User: The target is a phage head morphogenesis protein. What does its binding site look like, and how does this 64-residue minibinder sit on it?

Target sequence: MMKVKKIIRRIPPAAIMPSNTEDPTMTGKLRSGAIKRFKACLKKVADPYIAILDRIQYTLAVNKKYTFQIYIDELHDLLEDASDMIDEIFELTDPENFWFWQEYVKVAYQRGTSQEYANLANQSVTYSRAYPEVSAVLTSQTYRTRLALVRTRVFEEMRGLTAQIKKDMARRLTEGMARGLNPLEIARTLQQETQLPLYRCKRIARTEICTALRTARMDEAEAATEEFNLRTMQMHISALSPTTRLSHAQRHGKTYTIDEQREWWSRSPNSINCKCSTITVLVDEDGNILNERILDRAQENYKVAHAKYGEDWE

Starting binder: MSEEELELIKKFIKKAKRYLRYLEEIYDKLESGAFKEDIEYWIDEADLTADLLVEDYKDLIDKL

Advisor: The structures and binding effects discussed here are all predictions, with no measurements behind them. The site combines a loop carrying S241, P242 and T243, a basic patch of K202, R206 and K275, and an acidic tail with D312 and E314. The binder's first helix offers basic side chains to that tail. Its largely acidic second helix runs past the loop and basic patch, reaching target K29 at one end and Y199 at the other.

User: What does the binder change E40D do in the first round?

Advisor: It gives a predicted gain and becomes the current lead. On the second helix, E40 forms a salt bridge with target K36, while the shorter D40 has no lasting partner. The contacts do not explain the gain.

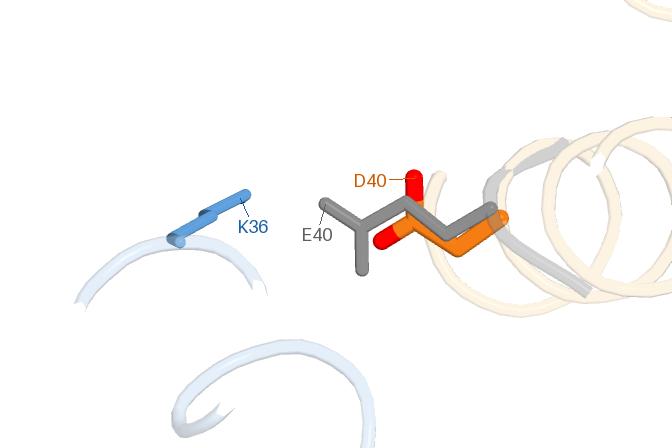
E40D beside target K36, with the old side chain gray, the new one orange and target residues blue. The close-ups each come from a single predicted structure, whose polar contacts are dashed; the text counts only contacts that most of the models share.

User: What about L48K, further along that helix?

Advisor: The predicted loss is large, so L48 stays. Leucine rests against target R206, T243 and N273, whereas the lysine variant cannot be placed reliably. A positive charge beside R206 is plausibly unfavorable.

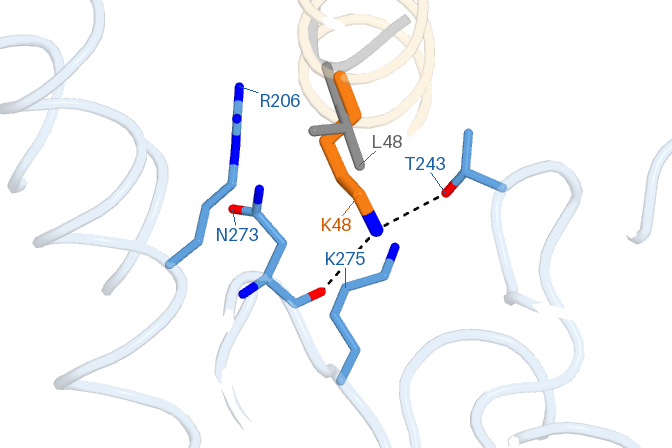
L48K with target R206, T243, N273 and K275.

User: And D44E?

Advisor: This is expected to help, and it joins E40D in the current lead. Binder D44 hydrogen-bonds to target S32, while E44 makes a salt bridge with R31 instead. The extra methylene probably brings the acid within reach of the arginine.

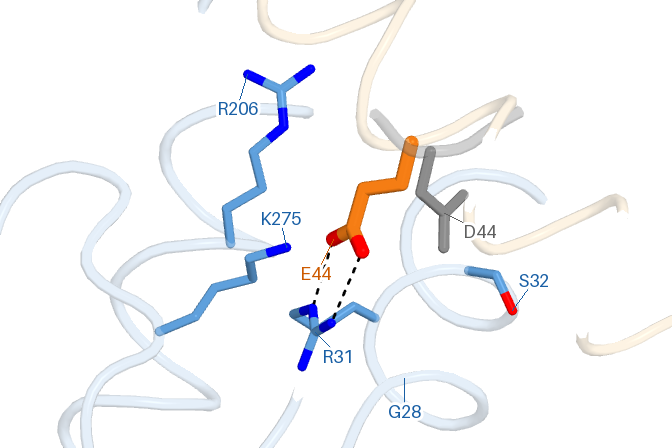
D44E among target G28, R31, S32, R206 and K275.

User: How does E55D compare with the current lead?

Advisor: The predicted effect is neutral, so E55 remains. Both acids lie against target Y199 from late in the second helix. Aspartate adds a hydrogen bond to it, with no evident benefit.

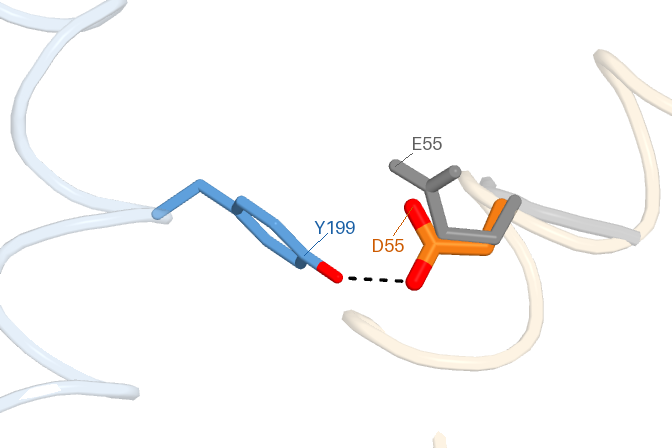
E55D next to target Y199.

User: What happens with K15E+E45A?

Advisor: The pair is expected to hurt badly and is dropped. Binder K15 only grazes target E314, but E45 hydrogen-bonds to S241 and T243, touches P242 and pairs with K275. The variant has no dependable bound arrangement. Losing that network is a likely cause, though a new acid near the acidic tail may contribute.

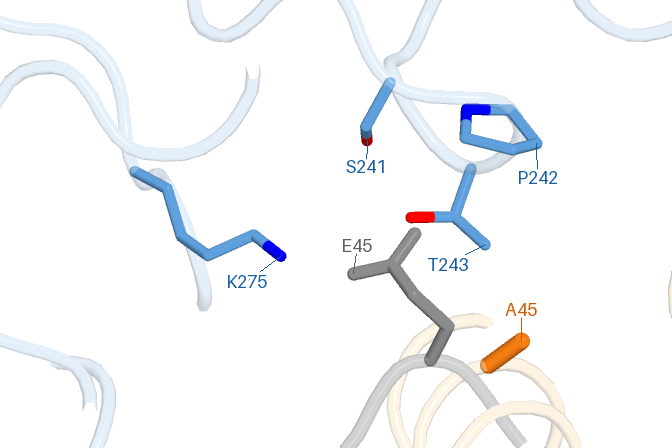
E45A with target S241, P242, T243 and K275.

User: And K15R+L48Y?

Advisor: A large predicted loss leaves the current lead as it is. Binder R15 brushes target E314 as lysine does, and Y48 meets the same R206, T243 and N273 as leucine. These unchanged partners do not explain the result. The ring may fit poorly, but the two changes cannot be separated.

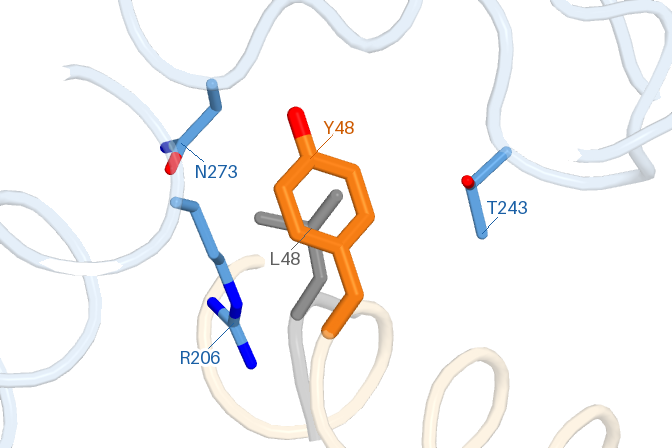
L48Y against target R206, T243 and N273.

User: What does L48S+L60F do?

Advisor: Its predicted effect is strongly negative, and neither change is kept. Binder L60 has no stable target contact beforehand, and the variant finds no convincing placement. Small, polar serine probably cannot replace leucine's packing against target R206, T243 and N273, although F60 may also matter.

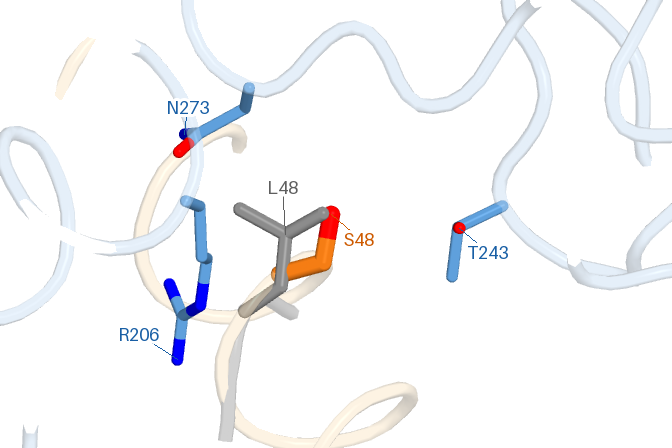
L48S with target R206, T243 and N273.

User: On the first helix, how does R18M fare?

Advisor: It brings a large predicted loss, so R18 stays. Methionine still leans on target D312 but gives up arginine's salt bridge to E314. Binder K14 gains a hydrogen bond to the backbone of target E311, apparently too little to replace the charge pairing.

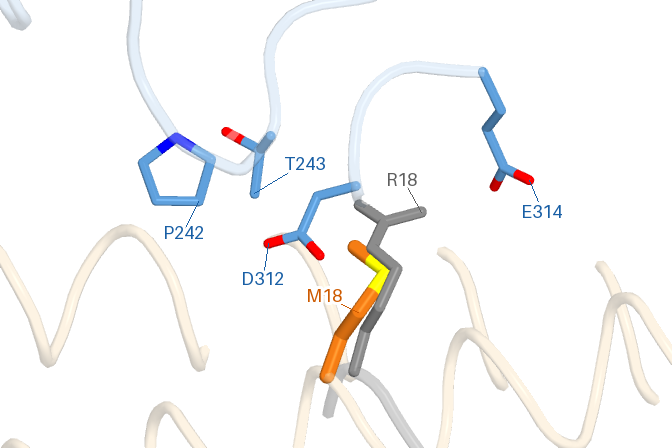
R18M near target P242, T243, D312 and E314.

User: What about D40Y+D51T?

Advisor: Together they are expected to hurt greatly and are set aside. Binder D40 only skims target S32, whereas D51 sits against Y199 and forms salt bridges with K202 and R206. How the variant would sit is uncertain. Removing the acid at 51 seems the likelier cause, but this round does not isolate it.

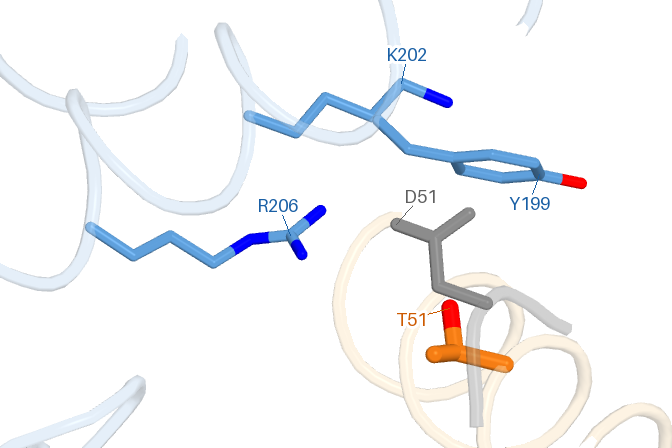
D51T with target Y199, K202 and R206.

User: And R18K?

Advisor: Predicted binding is essentially unchanged, and the current lead keeps R18. Lysine preserves the packing on target D312 and the salt bridge to E314, adding a hydrogen bond to the D312 backbone. Set beside R18M, this suggests that positive charge is what counts here.

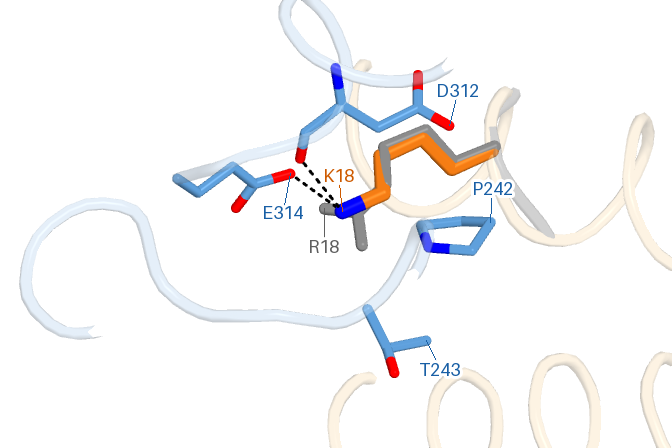
R18K near target P242, T243, D312 and E314.

User: What comes of Y22W+E45I?

Advisor: The result is a predicted loss, and the pair is not kept. Binder W22 still touches target P242 but lacks tyrosine's hydrogen bond to D312. I45 retains packing on P242 and T243, without glutamate's hydrogen bonds or its bridge to K275.

Elsewhere, binder R18 switches its salt bridge from E314 to D312, W42 leaves P242, and L48 leaves R206, while binder K14 and Y41 gain hydrogen bonds to target E311 and E22. The lost polar contacts may be responsible, but neither change can be blamed alone.

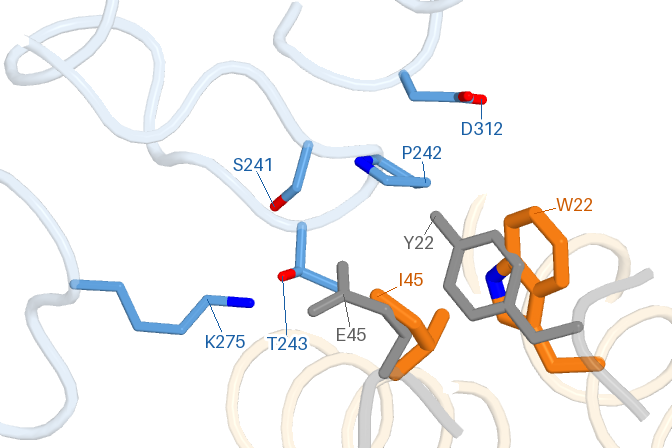
Y22W+E45I with target S241, P242, T243, K275 and D312.

User: What does Y22R do by itself?

Advisor: The predicted effect is sharply negative, so Y22 remains. Tyrosine links target P242 and D312 from the first helix, while arginine leaves the binder without a trustworthy position. A flexible, charged side chain probably cannot stand in for a ring against proline, even with an acid nearby.

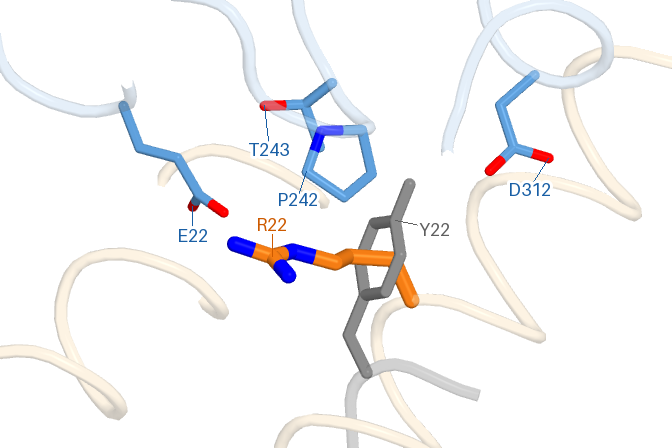
Y22R among target E22, P242, T243 and D312.

User: How about L48N+E55Y?

Advisor: This round gives a large predicted loss, and both changes are discarded. In the current lead, L48 nestles against target R206, T243 and N273, and E55 against Y199. The variant's contacts cannot be assigned with confidence. The result fits a preference for leucine at 48, though Y55 may share the responsibility.

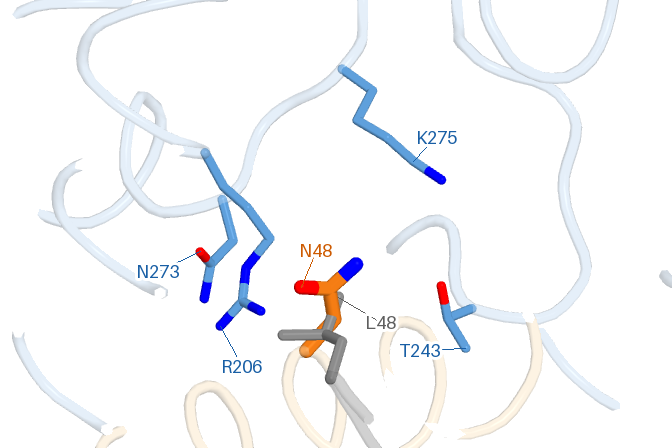
L48N with target R206, T243, N273 and K275.

User: And E44Y?

Advisor: It is expected to make little difference, so E44 stays. Tyrosine trades the salt bridge with target R31 for a hydrogen bond, and lies against R31, I35, R206 and K275. Binder K14, Y22 and Y41 also gain hydrogen bonds to target E311, P242 and E22, respectively. The broader contact may simply offset the lost charge pair.

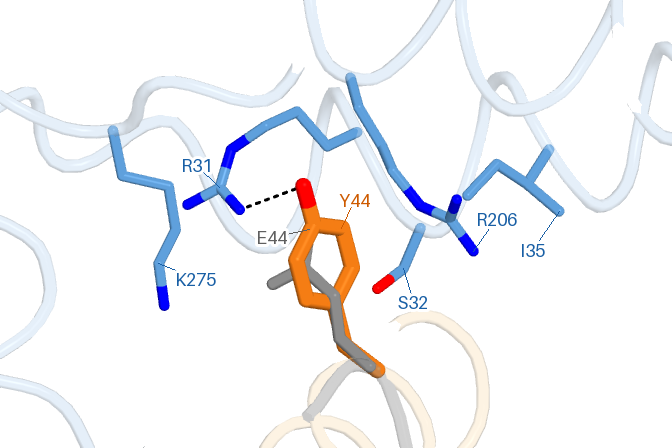
E44Y among target R31, S32, I35, R206 and K275.

User: What is the effect of E37D+Y41F?

Advisor: The predicted effect is positive, and both enter the current lead. Early in the second helix, D37 keeps the salt bridge to target K29 but loses glutamate's packing there. F41 retains tyrosine's contacts with target E22 and S241 and adds P242. Dropping the hydroxyl may let the ring settle nearer the loop, but the gain belongs to the pair.

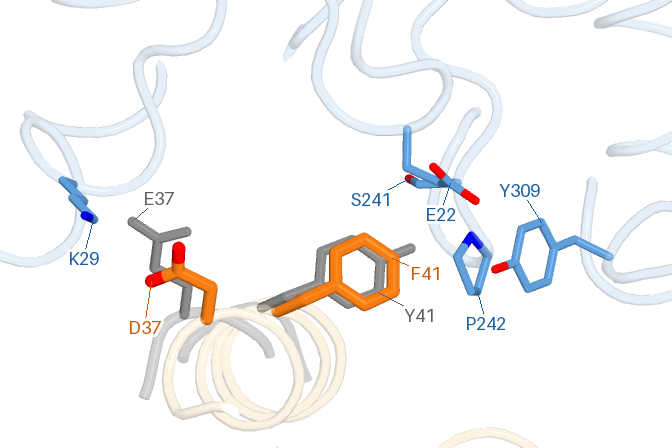
E37D+Y41F with target E22, K29, S241, P242 and Y309.

User: And V54R?

Advisor: There is no appreciable predicted gain or loss, so V54 remains. On the second helix, valine makes no persistent target contact, and arginine only just reaches target L196 and Y199. The position seems peripheral.

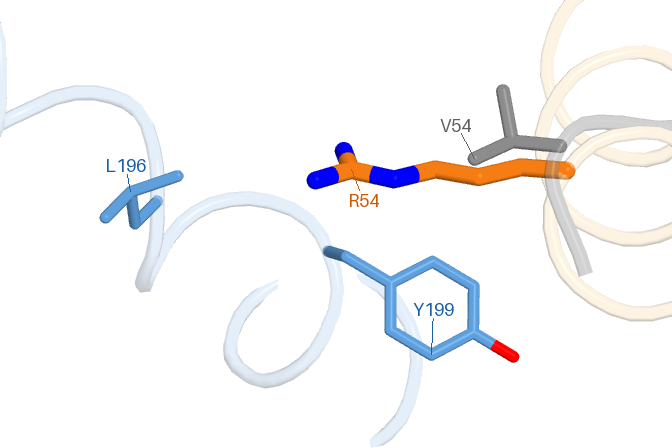
V54R near target L196 and Y199.

User: Which design is best overall?

Advisor: The one carrying E37D+E40D+Y41F+D44E, which shows a large predicted gain over the start and a confidently modelled interface.

Final binder: MSEEELELIKKFIKKAKRYLRYLEEIYDKLESGAFKDDIDFWIEEADLTADLLVEDYKDLIDKL

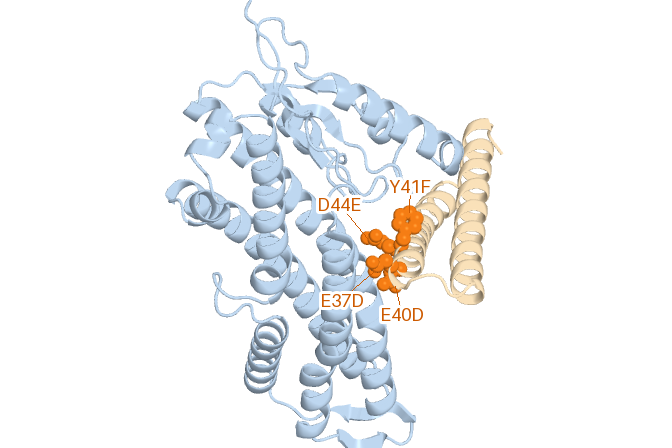
The whole final complex, with the target pale blue, the binder pale orange and side chains that differ from the start as orange spheres.

User: What does this target want from a binder?

Advisor: The predictions favor a compact packing center surrounded by matched charges. Binder L48 fits against target R206, T243 and N273, while the rings of binder Y22, F41 and W42 gather around target P242.

On the second helix they favor acids: E45 for the target's loop and K275, D47 and D51 for K202 and R206, D37 for K29, and E44 for R31, where tyrosine does about as well. Aspartate is preferred to glutamate at 40, for no clear reason. On the first helix, K15, R21 and either arginine or lysine at 18 complement the acidic tail. Binder R21, W42 and D47 are never varied, so their roles rest on modelled contacts alone.

The predictions argue against lysine at 48, arginine at 22 and removing the charge at 18. On the less direct evidence of paired changes, they also discourage polar or aromatic replacements for L48 and giving up the acids at 45 and 51.